User: The target is the hypervirulence associated protein TUDOR domain-containing protein from Agaricomycetes.

Target sequence: MSSIKVSWKNPNEYKNQPAKKQEVETDVKDSSQSSAAERKGATEAIIRGGIHKSQPGGDQKEHVTVDYKKADGDHVTTKHVYVNP

Starting minibinder: MTKKELKNLTKKYANQLGVSELEDMGESFMFIKGINKDYFMDILLYESKSTGIVYINAEVFRYMKDGSNPVLVSAQMKAEDFKKVKEWYKSLQ

Co-folded model of the target and the binder:
């Protein structure tokens, strides 16, 4: 498991859906991309929710975008995850 | 570079690939361009605090119905080299 600190850009995101919030946080922390980001120097992952109209396939599914960042704030990599209702 | 200037540069580059929507990542901006039914590219611009240089991070993802969307390839370059991103995108279609 990575030691990356997971946080939300908007702390009220999914506040009424705690199981979904936890599912997203677990996926973000435990993913192979999280491990790869940690090897590249990332120490935190910032989650932003929303719907992205430009996703492949044209689906209007709920989506989280995750910014993996180094301690100095520099970007490492991005994660894109569709969230099941 | 100011946040507004970074946004404007990112929007300029997005428009060159036919993308009108940006995502504000706080200290960076990104846009997504579909490659085909299986792959998409995200393009993110940020200013490095350690170097002061504006970089592009371009990444190719595989679209997965389960939503996992693994990253397959990542490249980082100076923002002035955006032509390389366009050439890469064209080669993947």

Model: All structures and binding changes described here are computed predictions, not experimental observations.

User: What does Met25Phe do to the starting binder?

Model: Predicted binding is much weaker, so the starting design remains the parent. Met25, in a binder loop, rests against target Thr65 and Asp67. The ring also reaches target Arg48 and Val66, but the binder shifts and loses backbone hydrogen bonds to target Asp74 and Tyr82. In this parent, the local gain seems to cost more elsewhere.

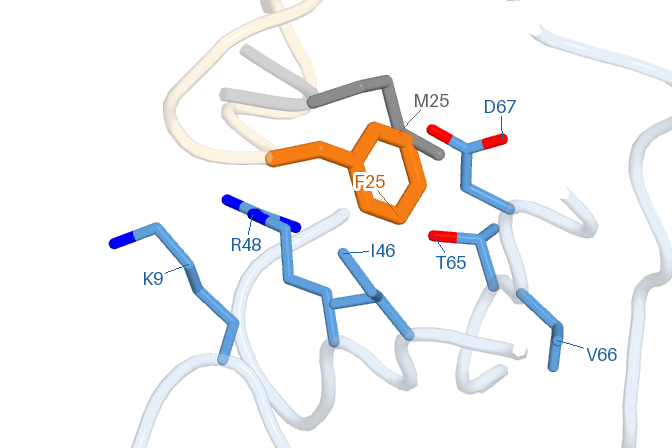
Met25Phe, with the old side chain gray, the new one orange, and target residues including Arg48, Thr65 and Asp67 blue. Only one of the repeated predictions is pictured each time, with dashes for its possible hydrogen bonds; the description keeps to bonds found in a majority of the models.

User: What about Gly26Gln with Phe40Met?

Model: The pair is computed to be unfavorable and is dropped. Binder Gln26 gains packing against target Lys9 and Ile46, while position 40, on the second strand, trades target Pro56 and His80 for Gln55. Losing the aromatic contact with His80 may matter, though neither mutation is tested alone.

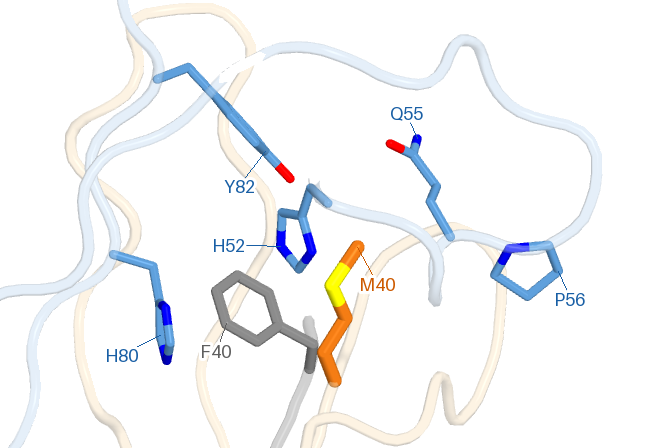
Phe40Met near target Gln55, Pro56 and His80.

User: And Ile32Glu?

Model: This step is computed to be strongly unfavorable, and the parent stays. Ile32, on the binder's first strand, lies against target His80. The mutation replaces a hydrophobic group with a charge, but the variant cannot be placed reliably, so the cause is uncertain.

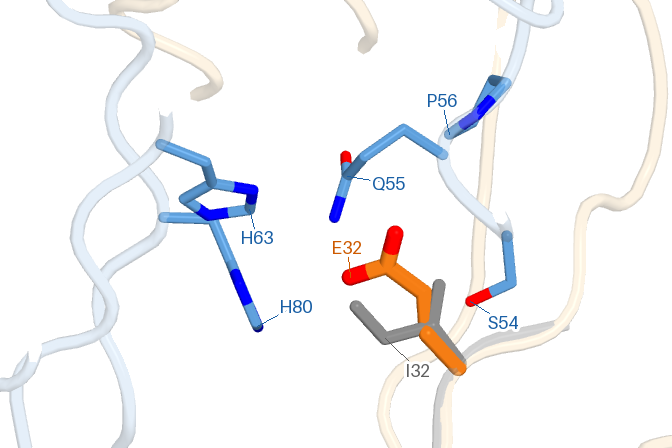
Ile32Glu overlaid on the parent's pose, near target Ser54, Gln55 and His80.

User: How does Glu59Arg fare?

Model: Predicted binding is far weaker, so Glu59 stays. From the binder's third strand, it hydrogen-bonds to target Thr77 and the backbone of Thr78. The variant has no dependable pose. Arginine is longer and donates hydrogen bonds where glutamate accepts them, which probably makes it a poor substitute.

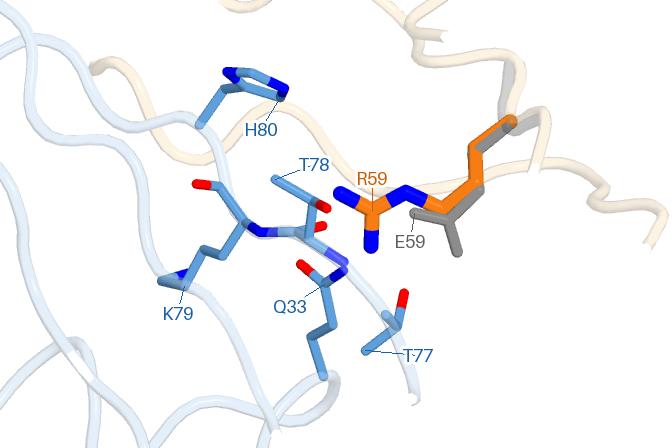
Glu59Arg overlaid on the parent's pose, beside target Thr77 and Thr78.

User: What happens with Asp42Tyr?

Model: It is computed to be highly unfavorable and is discarded. Asp42, on the binder's second strand, hydrogen-bonds to target His80, and with tyrosine no clear binding arrangement emerges. A bulky ring probably cannot reproduce the short carboxylate's fit against the histidine.

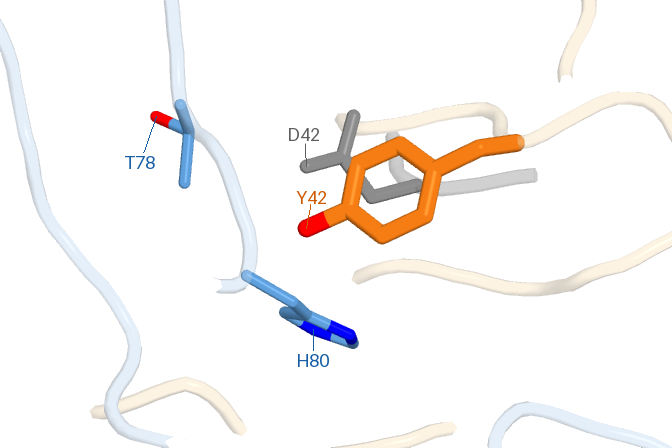
Asp42Tyr with target Thr78 and His80.

User: And Glu23Tyr together with Tyr46Ile?

Model: Predicted binding is much weaker, and neither is kept. Binder Glu23 hydrogen-bonds to target His52 and Thr65, while binder Tyr46 lies against target Asp74 and His75. Two separate patches change and the resulting pose is uncertain, so the loss cannot be assigned to either.

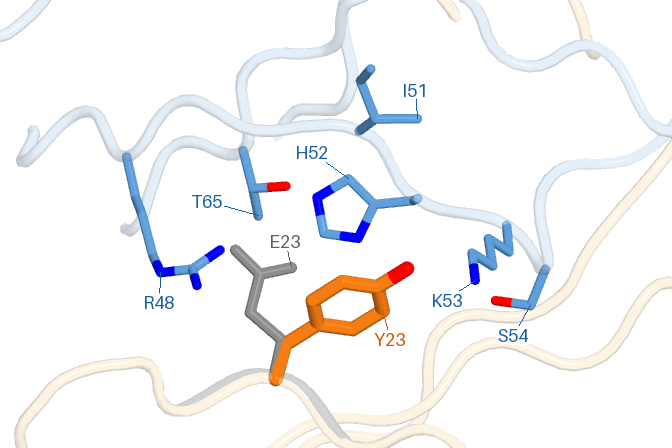
Glu23Tyr overlaid on the parent's pose, near target Arg48, His52 and Thr65.

User: What about Asp42Glu with Ser50Gly?

Model: Together they are computed to be strongly unfavorable, leaving the parent in place. The complex is no longer modelled reliably. An extra methylene at binder position 42 could spoil the hydrogen bond to target His80, or glycine could loosen the binder loop near target Asp72 and Asp74.

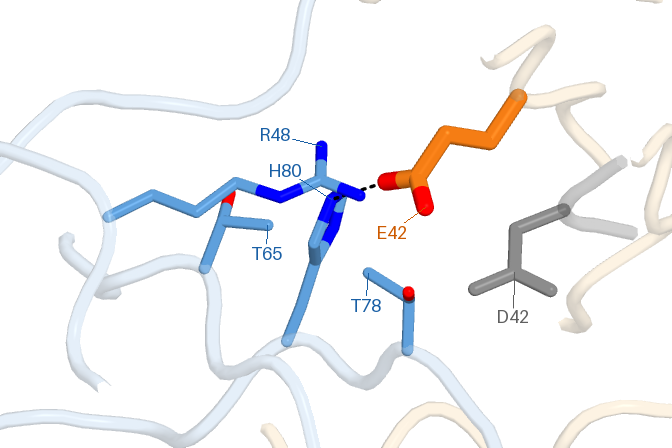
Asp42Glu near target Thr65, Thr78 and His80.

User: What does Ser50Lys do?

Model: It makes predicted binding far weaker and is dropped. Binder Ser50 only grazes target Asp72 and Asp74. Lysine might seem a natural partner for those acids, yet the variant finds no convincing pose. The contacts do not explain this result.

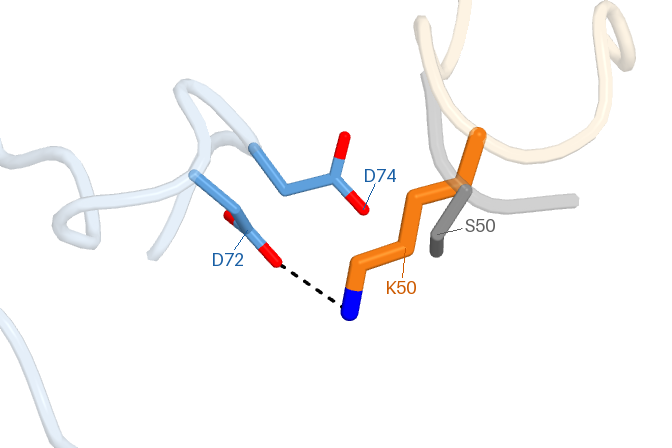
Ser50Lys beside target Asp72 and Asp74.

User: How about Glu23Ala with Leu72Pro?

Model: Predicted binding is stronger, and this becomes the parent. Binder position 23 gives up its hydrogen bonds to target His52 and Thr65 and settles against Arg48 and Ile51. Binder Pro72 brushes target Gln33, where leucine has no consistent contact. A small nonpolar residue may suit the first patch, and proline may stiffen its loop, but their contributions cannot be separated.

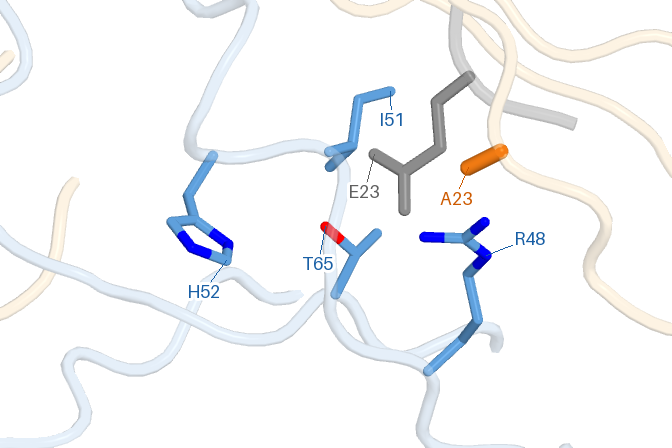
Glu23Ala among target Arg48, Ile51, His52 and Thr65.

User: What does Pro70Thr do from there?

Model: It is computed to be unfavorable, so proline stays. In the parent, this binder loop residue sits against target His80 and Tyr82. Threonine only skims target Gln33, and the binder shifts, losing a hydrogen bond from its Asn69 to the target Tyr82 backbone. Proline plausibly supplies both packing and loop shape.

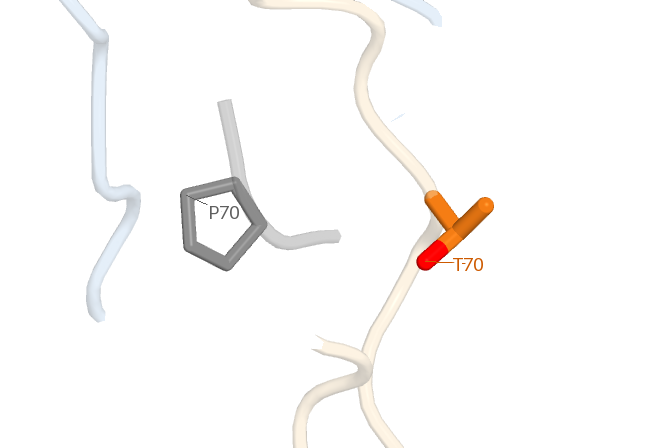
Pro70Thr with the parent overlaid on the new pose and no target residue near enough to draw.

User: And Met25Phe on this parent?

Model: Now predicted binding is stronger, and the mutation is carried forward. Binder Met25 here already contacts target Arg48, Thr65, Val66 and Asp67; phenylalanine keeps them and adds Ile46. Only Glu23Ala and Leu72Pro distinguish this from the first step, so the effect depends on the background. Perhaps the smaller neighbor at binder position 23 lets the ring fit without displacing the binder.

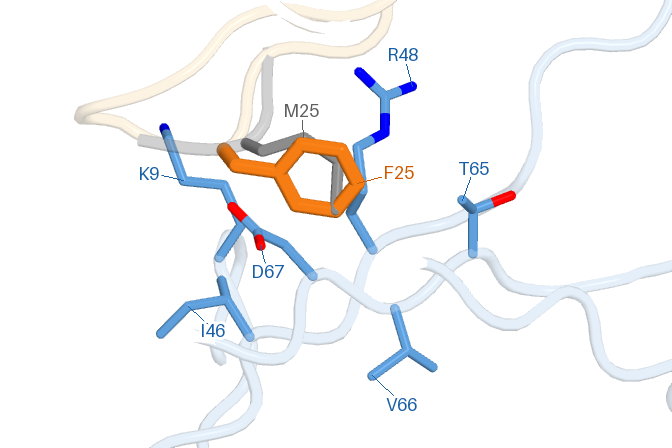
Met25Phe with target Ile46, Arg48, Thr65, Val66 and Asp67.

User: What about Ser50Ala?

Model: Predicted binding is essentially unchanged, and the parent is retained. Alanine loses the binder's faint contact with target Asp72 and Asp74, suggesting that the serine hydroxyl contributes little in this parent.

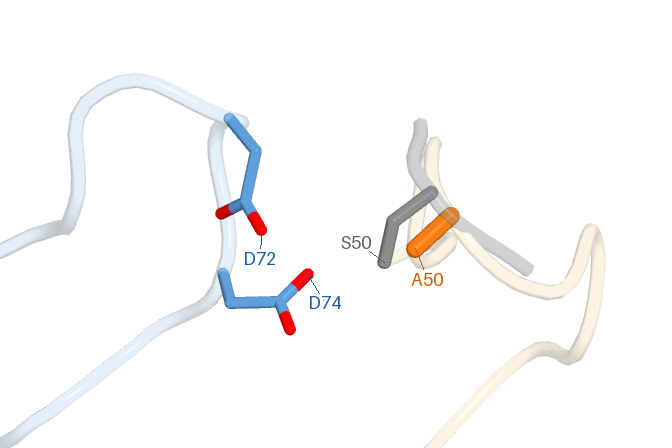
Ser50Ala near target Asp72 and Asp74.

User: How do Leu44Glu and Gly67Val fare?

Model: They are computed to be very unfavorable and are discarded. Binder Leu44 leans on target His75, whereas glutamate hydrogen-bonds to target His75, Thr77 and the Thr78 backbone. Binder position 67 moves from near target Lys61 and Tyr82 to Asp30. These contacts belong to a different pose, so the new hydrogen bonds are not simple additions to the parent's interface. Either mutation could cause the move.

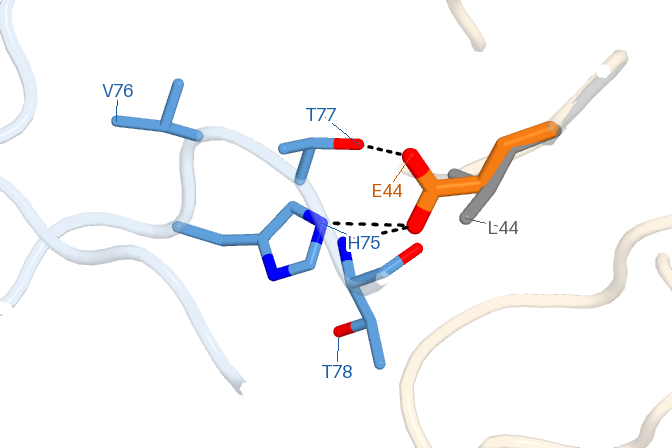
Leu44Glu with the parent overlaid on the new pose, beside target His75, Thr77 and Thr78.

User: And Phe61Pro?

Model: Predicted binding is far weaker, so Phe61 stays. Its ring extends from the binder's third strand onto target Thr78 and His80, and the variant has no trustworthy pose. Proline removes both the aromatic surface and a backbone NH, so it may damage the strand as well as the contact.

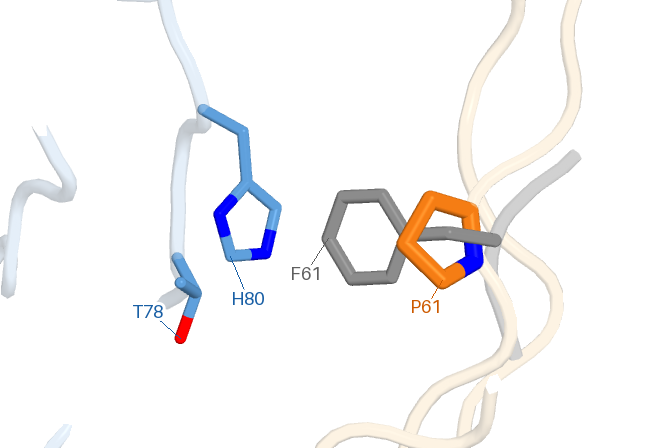
Phe61Pro overlaid on the parent's pose, with target Thr78 and His80.

User: What happens with Phe25Leu and Ser48Asp?

Model: This step is computed to be strongly unfavorable and is not kept. Binder Phe25 covers the patch around target Ile46, and binder Ser48 hydrogen-bonds to target Asp74. The variant's placement is unresolved. Leucine may cover less surface, and aspartate may repel Asp74, but neither effect is isolated.

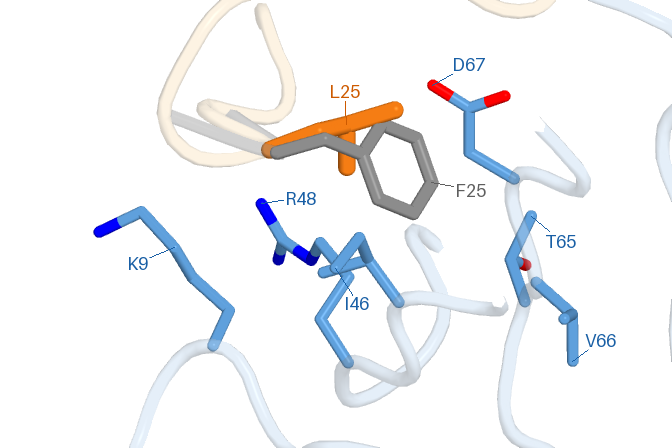
Phe25Leu overlaid on the parent's pose, near target Ile46, Arg48 and Thr65.

User: What about Phe25Met with Glu27Ser?

Model: Predicted binding is weaker, and the parent stands. Binder Met25 loses target Ile46, and binder position 27 exchanges a salt bridge with target Lys69 for a hydrogen bond. A new salt bridge from binder Asp24 to target Lys9 apparently does not compensate. Phe25Met undoes an earlier gain, so the serine's own effect is unclear.

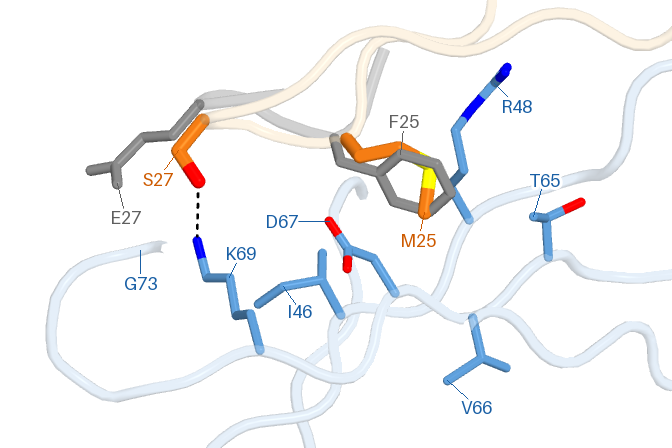
Phe25Met and Glu27Ser with target Ile46, Arg48, Asp67 and Lys69.

User: And Ile32Glu with Leu44Tyr?

Model: The pair is computed to be favorable and joins the parent. Binder Tyr44 keeps leucine's contact with target His75, reaches Asp67 and hydrogen-bonds to Thr78, plausibly because it is longer and tipped with a hydroxyl. Binder Ile32 in this parent touches target Ile51 and Gln55; glutamate lies against Ile51 and Lys53 and makes a backbone-to-backbone hydrogen bond with Ser54. Binder Ser50 also gains a hydrogen bond to target Asp72.

Ile32Glu alone is computed to be strongly unfavorable in the starting design. Its changed surroundings may suit the charge better, or the tyrosine may offset a cost.

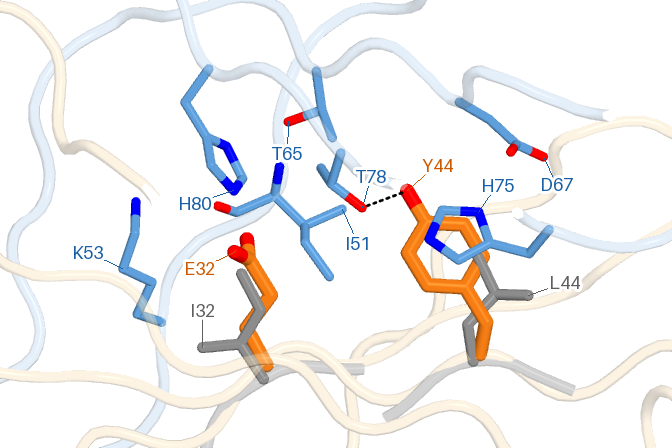
Ile32Glu and Leu44Tyr with target Ile51, Lys53, Asp67, His75 and Thr78.

User: How about Tyr46His with Asn57His?

Model: Predicted binding is much weaker, and both are dropped. Binder position 46 loses its packing against target Asp74 and His75. Binder Asn57 hydrogen-bonds to the backbone of that same His75, whereas histidine hardly reaches it. Both mutations seem to loosen the hold on this target loop, in unknown shares.

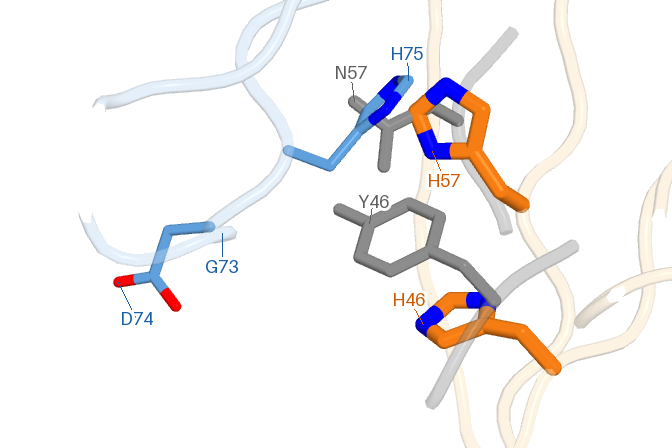
Tyr46His and Asn57His near target Gly73, Asp74 and His75.

User: Which design is best overall?

Model: The one carrying Glu23Ala, Met25Phe, Ile32Glu, Leu44Tyr and Leu72Pro. Its predicted binding is far stronger than the starting design's, and its interface is modelled with confidence.

Final sequence: MTKKELKNLTKKYANQLGVSELADFGESFMFEKGINKDYFMDIYLYESKSTGIVYINAEVFRYMKDGSNPVPVSAQMKAEDFKKVKEWYKSLQ

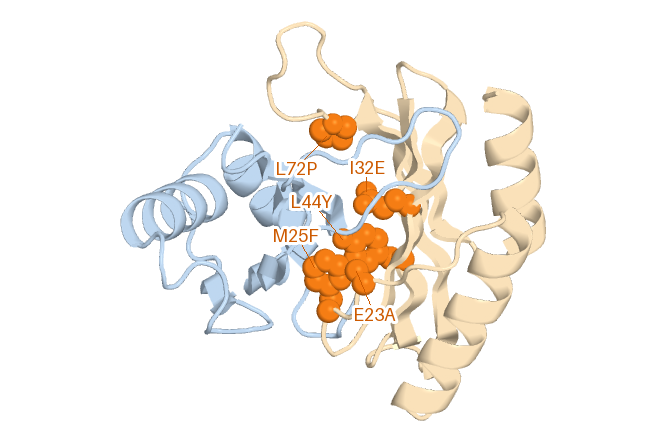
The final complex, with the target pale blue, the binder pale orange and the mutated side chains as orange spheres.

User: What does this target want from a binder?

Model: The predictions favor aromatic packing combined with well-placed polar groups. Around target Thr77, Thr78 and His80, they favor binder Asp42 and Glu59 as hydrogen-bond partners, with Phe61, Pro70 and possibly Phe40 for packing. Along target Asp74 and His75, they favor binder Tyr44, Tyr46, Ser48 and Asn57, though that evidence comes from paired mutations. Near target Ile46 and Arg48, they favor binder Phe25 once Ala23 and Pro72 are present, with binder Glu27 pairing with target Lys69.

They disfavor tyrosine at binder position 42, arginine at 59, proline at 61, threonine at 70, and lysine at 50 despite the nearby acids. Extra contacts that come with a displaced binder bring no predicted gain here. Binder positions 25 and 32 show that a mutation rejected in one background can belong to a better design in another.